The target is a HEAT repeat domain-containing protein from the Cyanobacteriota/Melainabacteria group: MSDYQSSFQSITDLIQGTAQSLKSKFDSFTFKLLVNGLKHEDYEAVVTSIEQLAKEKNPMAIPPLFFVYKAHPIVKAREKAWKAIEIIGDKAEVEKLTEGKETEDAVKALIQHYGNFKRN

The starting binder is a 91-residue minibinder: MEEKEIKELTKKFAIELLKEVDPDFTDELDLKLINKSGNFRVYLAKYKGIPIAFIYKYRKKNGKIKPVFPLGFPSENEERIESVLKILKEN

Backbone model:
Amino acid sequence: MSDYQSSFQSITDLIQGTAQSLKSKFDSFTFKLLVNGLKHEDYEAVVTSIEQLAKEKNPMAIPPLFFVYKAHPIVKAREKAWKAIEIIGDKAEVEKLTEGKETEDAVKALIQHYGNFKRN
Amino acid sequence: MEEKEIKELTKKFAIELLKEVDPDFTDELDLKLINKSGNFRVYLAKYKGIPIAFIYKYRKKNGKIKPVFPLGFPSENEERIESVLKILKEN
């Protein structure tokens, strides 16, 4: 397991714990399955996962996508992860929440914000 | 012969993926080939009533099949499968 995959796994545990906010077990499973694809170092695999998450427009994908943006070994994959965040959410809000933070702390802040998101 | 080897590798990686997402997974998967193009294959299976597409990409070097990845995603409609295949063919 590479350093990227090991680091991603620790973030995945946090993110999957928050997936309980999804209304059904089917939604939780499909979210976990799509997010799991972000662990791949292979460009085609990770980009496919990034683009599928962008199409889902689920804000809970923003924390793991931000981790890809900061940590994936391939520059083009990092760029696509940021583009996916722009599609799903508000990039200004993501920038504000992550400003001045190290990657892991930034991801935790995003998880706190998006992982407990409630519709009113 | 080559297709059998690809299917068995795909099954192995799909089981590993499902165990990672659902630690209680112990069942055998029945993969059905639904698409192939160049160096990748798409297999369909059902898990807990959920249709899942598994994409296996490989490289052939010196007559040996080298796996790249299995990618699993919900396959509720053919449009998602076509979208994924388009991305993989362009990249």

The site is two helical stretches of the target and the loop between them. The first carries the hydrophobic F29, L33 and L34, followed by N36 and K39. The loop presents H40 and D42, and the second stretch offers a more polar face running from Y43 through E44, T48 and Q52 to K55 and E56. The binder meets this surface with two helices and the sheet between them.

All structures and binding effects here are model predictions, and experiments might show otherwise. Each design is compared with the parent sequence, the best found up to that point. Residues belong to the binder unless marked as the target's.

## Design 1

V21H + Y47F + F73N ranks far lower than the parent sequence, and no reliable complex is predicted. V21, on the first helix, normally rests against target F29, K32, L33 and N36, with Y47 also meeting target F29 and F73 grazing target L33 and L34. Polar histidine and asparagine probably suit this greasy patch poorly, though the substitutions cannot be separated.

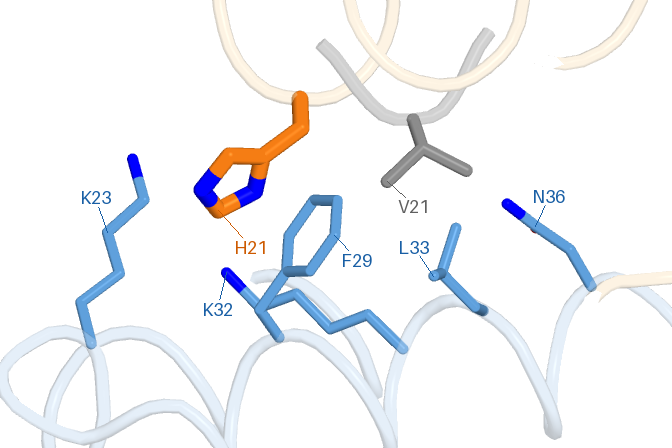
V21H near target F29, K32, L33 and N36, with the old side chain gray, the new one orange and target residues blue. Throughout, dashed lines are the polar contacts of just the one model drawn; a bond that most other predictions lack is treated as absent in the text.

## Design 2

With K57R + F73M + P74F + R80Q, the design ranks far lower and has no dependable binding mode. In the parent sequence, K57 pairs with target E44, P74 nestles against target T30, L33 and L34, and R80 reaches target Q52 and E56. Phenylalanine may crowd the proline's niche, and glutamine cannot keep the salt bridge to target E56.

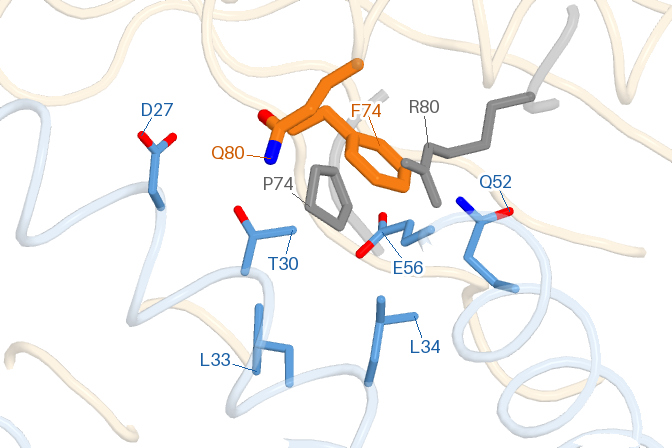
P74F and R80Q with target T30, L33, L34, Q52 and E56.

## Design 3

V68I alone ranks far lower. The valine sits in a loop against target D42, whereas the isoleucine variant cannot be placed with confidence. One extra methylene is a small change for such a loss, so space may be tight here, or the starting interface may be marginal.

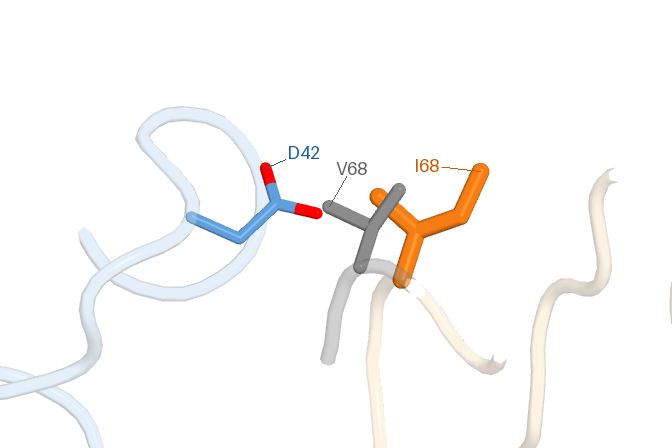
V68I beside target D42.

## Design 4

K66E also ranks far lower, with the docking left uncertain. K66, on the fourth strand, has no lasting contact with the target, so the contacts offer no explanation. The charge reversal could disturb the binder itself or be unwelcome near the target's acidic D42 and E44.

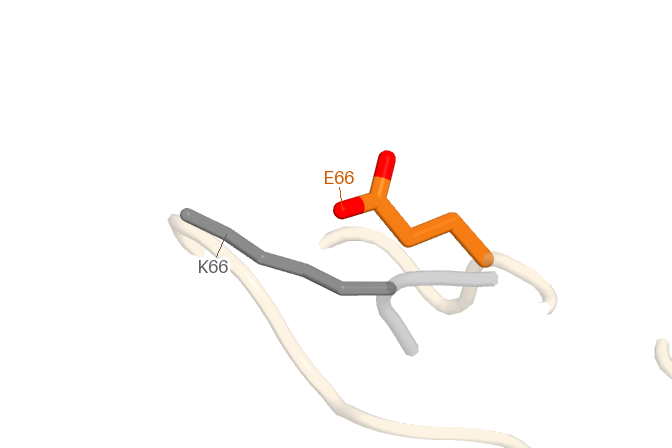
K66E laid onto the parent sequence's pose, with no target residue close enough to draw.

## Design 5

L17T + V68H + S75A + S83D ranks higher and becomes the parent sequence. H68 hydrogen-bonds to target D42, where valine only leaned on it. On the second helix, D83 turns serine's hydrogen bond with target K55 into a salt bridge, and E79 now pairs with that lysine too. T17 gives up most of leucine's contact with target L33 and N36, and A75 stays off the interface. Better polar matching is a plausible reason, but no one substitution can claim the gain.

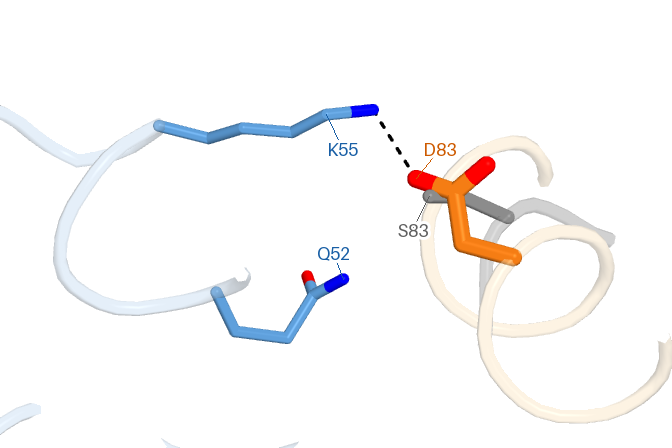
S83D with target Q52 and K55.

## Design 6

The combination V21Q + I50F + R80K ranks far lower, yielding no trustworthy complex. Glutamine brings a polar group to valine's hydrophobic seat, and phenylalanine adds bulk where I50 meets target F29. Lysine keeps the charge of R80 but may not span target Q52 and E56 as arginine does. Any of these could be responsible.

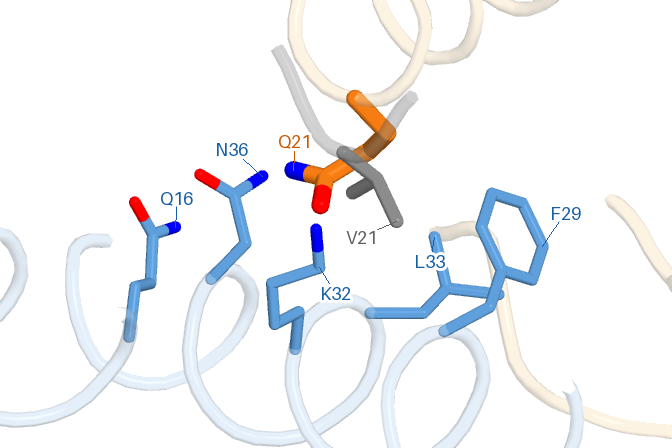
V21Q among target Q16, F29, K32, L33 and N36.

## Design 7

G72H ranks far lower. Glycine, on the fifth strand, only brushes target L33, while histidine presses against it and hydrogen-bonds to its backbone and to target N36. Meanwhile, on the second helix, E79 loses target K55 and I87 trades target E44 and T48 for target E51. A side chain here seems to shift the binder at a cost the new bonds do not repay.

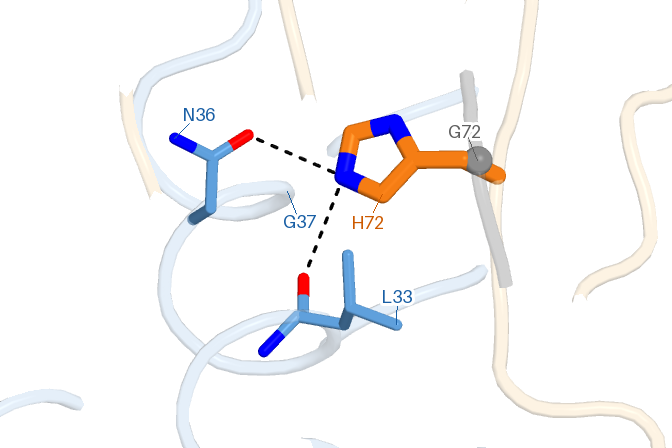
G72H with target L33, N36 and G37.

## Design 8

On its own, P74T ranks far lower and leaves the binding mode unresolved. Proline had been lying against target T30, L33 and L34. Threonine is similar in size but more polar and less rigid, so the ring probably matters for its nonpolar fit, its hold on the backbone, or both.

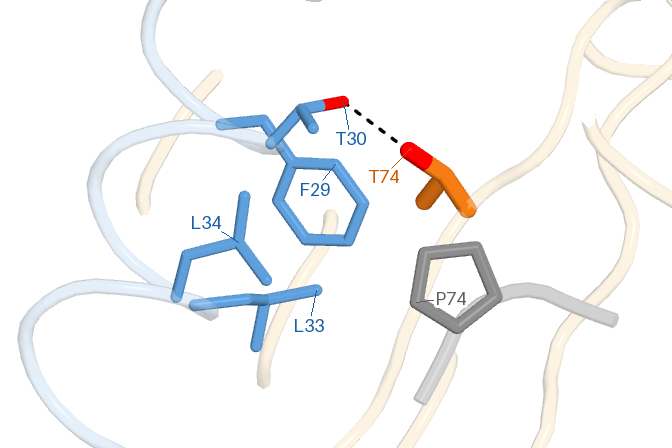
P74T with target F29, T30, L33 and L34.

## Design 9

F13Y + K57W + F69L + L71R ranks far lower, with no convincing placement on the target. F13 only skims target H40, but the other positions are more engaged. Tryptophan cannot form the K57 salt bridge to target E44, leucine replaces the ring lying over target E44 and A45, and arginine puts a charge where L71 meets target T48. Their separate costs are unknown.

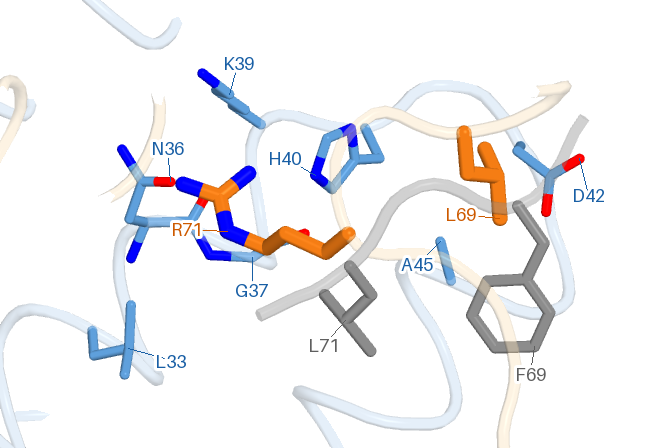
L71R and F69L laid onto the parent sequence's pose, near target L33, H40, D42 and A45.

## Design 10

Together, T17L + I65V + R80F + D83S rank far lower, and the complex is no longer confidently predicted. L17 and S83 restore starting residues, and position 65 lies away from the target. R80F is the likeliest suspect, since an aromatic ring can supply neither the hydrogen bond to target Q52 nor the salt bridge to target E56.

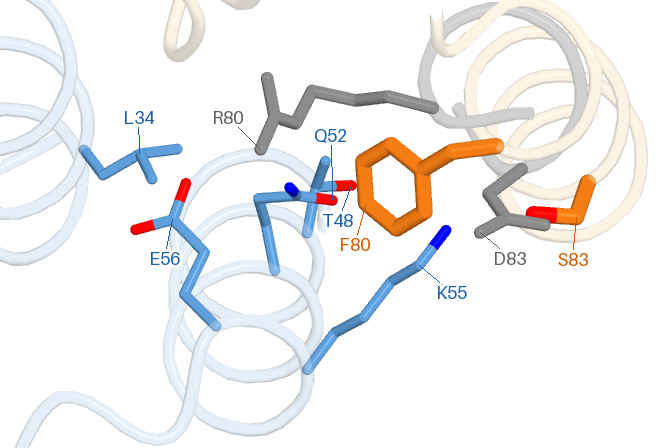
R80F and D83S with target T48, Q52, K55 and E56.

## Design 11

I52S + F69M + P74V + R80K ranks far lower and finds no reliable docking. Serine strips away the hydrocarbon that I52 lays on target F29 and L33, methionine replaces the ring over target E44 and A45, and lysine alters the link to target Q52 and E56. Given Design 8, losing the proline at 74 might be enough by itself.

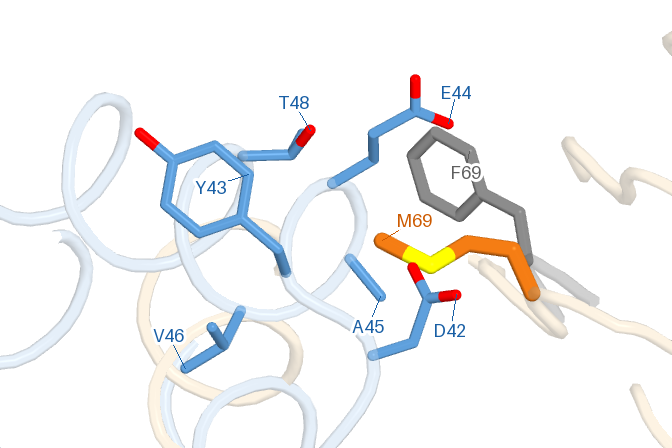
F69M laid onto the parent sequence's pose, near target D42, E44, A45 and T48.

## Design 12

The design carrying L18I + E20Y + Y47L + I87F ranks lower. I18 loses leucine's contact with target F29, although L47 keeps tyrosine's. Y20 reaches target Q9 and T12 and still touches target N36, but forfeits glutamate's salt bridge to target K39. F87 lies on target V47, T48 and E51, leaving target E44. The new aromatic contacts apparently do not make up for what is lost.

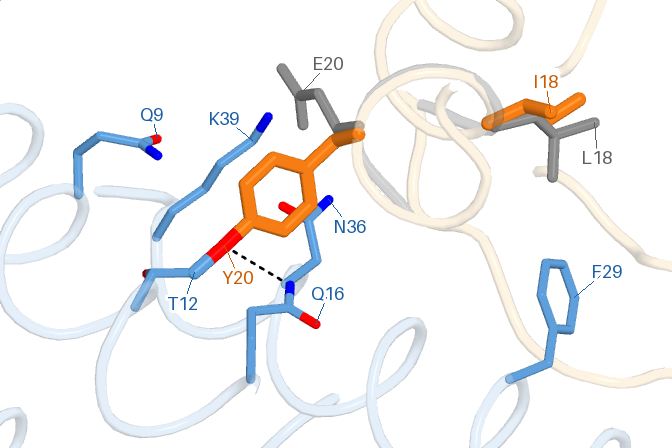
E20Y and L18I with target Q9, T12, F29, N36 and K39.

## Design 13

E20K + L71M + E79L + V84L ranks lower as well. The salt bridges from E20 to target K39 and from E79 to target K55 both disappear. M71 moves from target T48 toward target G37 and A45, and L84 from target T48 to target Q52. Removing acidic partners for the target's lysines may be the cost, though the packing changes too.

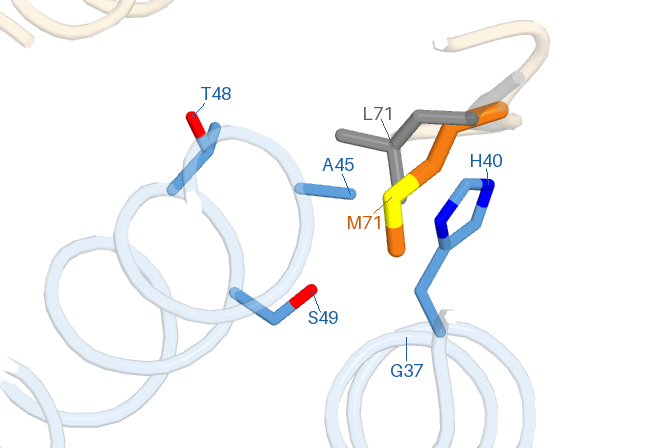
L71M with target G37, A45 and T48.

## Design 14

D83S ranks about the same, and the parent sequence keeps its aspartate. Serine hydrogen-bonds to target Q52 and K55, while both D83's and E79's salt bridges to that lysine are lost. A neutral polar partner seems sufficient here, which suggests that Design 5 owes its gain mainly to its other substitutions.

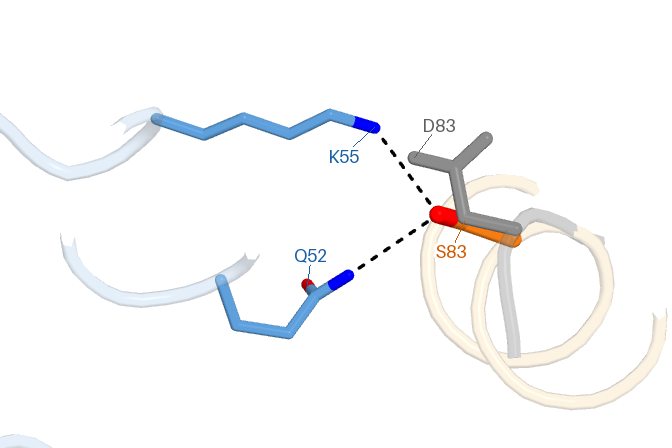
D83S with target Q52 and K55.

## Design 15

P70G ranks higher and is carried forward. Glycine keeps the backbone hydrogen bond that proline made to target H40. F13 now settles against that histidine and V84 against target Q52, although E79 loses target K55, I87 loses target E44, and E76 comes near the like-charged target E56. Removing the ring may let the strand seat more comfortably, since the contacts alone give no clear reason.

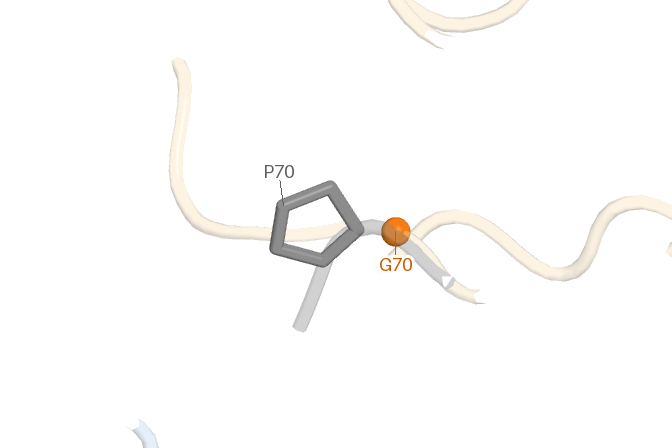
P70G, with no target residue close enough to draw.

## Design 16

With E20Y + L71E + R80M + V84E, the design ranks far lower and its position on the target is uncertain. Tyrosine and methionine cannot keep the salt bridges to target K39 and E56. The glutamates replace hydrophobic side chains that cover target T48, and burying acids on a helix that already carries several is probably unfavorable.

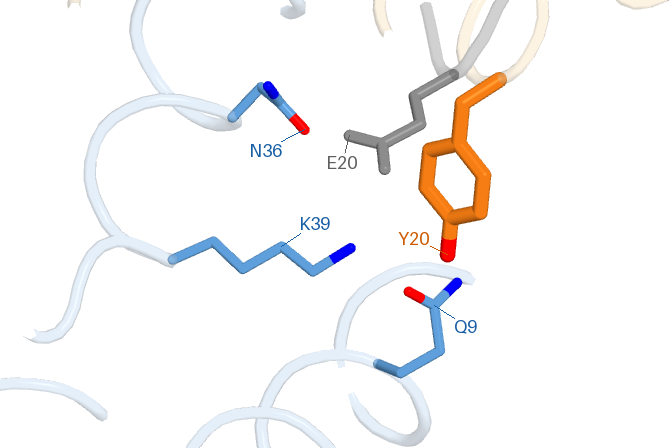
E20Y laid onto the parent sequence's pose, near target Q9, N36 and K39.

## Design 17

D27G + N35K + K60I ranks higher, making this the new parent sequence. None of these loop and strand positions holds a steady contact with the target, before or after. Elsewhere, H68 regains its hydrogen bond to target D42 and N91 adds contact with target V47. The benefit is presumably indirect, perhaps through the binder's fold or overall charge.

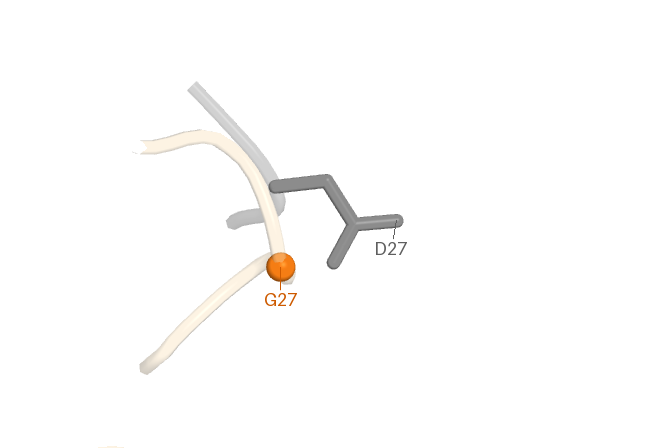
D27G, with no target residue close enough to draw.

## Design 18

T17R + L71P + I87N + N91W ranks far lower. R17 only grazes the target from L33 to H40, and W91 meets the same target Y43, E44 and V47 as asparagine did. N87 swaps isoleucine's packing on target T48 and E51 for a hydrogen bond to the latter. P71 touches target A45 and T48, but nearby F69 comes away from target D42, E44 and A45, suggesting that proline distorts this strand.

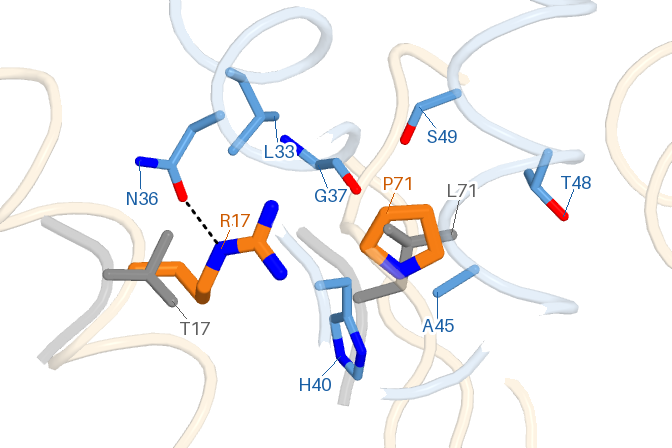
L71P and T17R with target L33, N36, H40, A45 and T48.

## Design 19

E2D + P67N + H68V + G70P ranks lower. Positions 2 and 67 stay off the interface. V68 only brushes target D42, losing histidine's hydrogen bond, while P70 keeps the backbone bond to target H40. L88 also slips off target T48, and N91 off target V47. The result fits the earlier gains with H68 and G70, without separating their contributions.

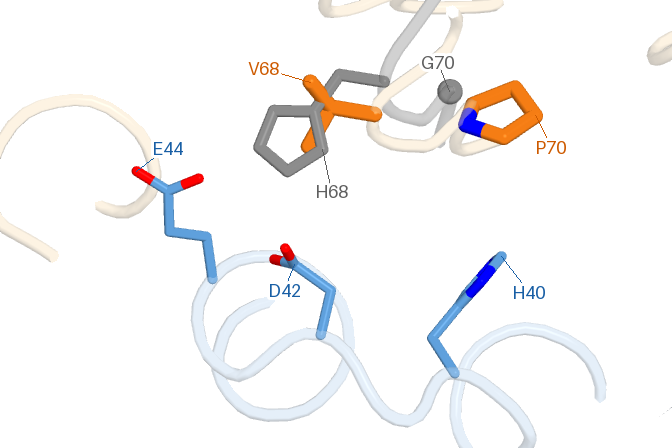
G70P and H68V with target H40, D42 and E44.

## What the target wants

The best sequence is that of Design 17, which ranks far higher than the start and has a confidently predicted interface: MEEKEIKELTKKFAIETLKEVDPDFTGELDLKLIKKSGNFRVYLAKYKGIPIAFIYKYRIKNGKIKPHFGLGFPAENEERIEDVLKILKEN

It carries L17T + D27G + N35K + K60I + V68H + P70G + S75A + S83D.

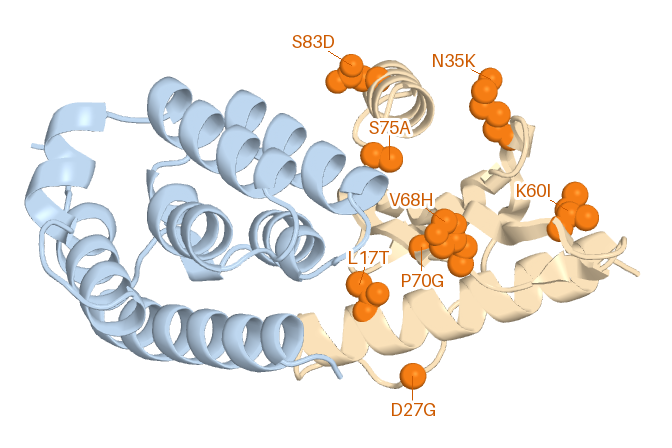
The final complex, with the target pale blue, the binder pale orange and side chains that differ from the start as orange spheres.

The predictions favor a close hydrophobic cover for target F29, L33 and L34, supplied by L18, V21, Y47, I50, I52 and P74. Along the fifth strand, they favor glycine at 70, its backbone bonded to target H40, and glycine at 72, with proline kept at 74. These preferences rest on single substitutions and are the best supported. F69 covers target D42, E44 and A45, while nonpolar L71, V84, I87 and L88 surround target T48.

Around these patches, the favored designs match the target's charges: E20 for target K39, K57 for target E44, a hydrogen-bonding H68 for target D42, and R80 for target Q52 and E56. Every design replacing R80 ranks far lower, though it is never changed alone. Facing target K55, position 83 accepts either aspartate or serine.

The predictions argue against bulk at 72, losing the proline at 74 and, in the starting sequence at least, isoleucine at 68 or glutamate at 66. More tentatively, they discourage polar or charged side chains on the hydrophobic patches and trading the E20 or R80 salt bridges for extra packing.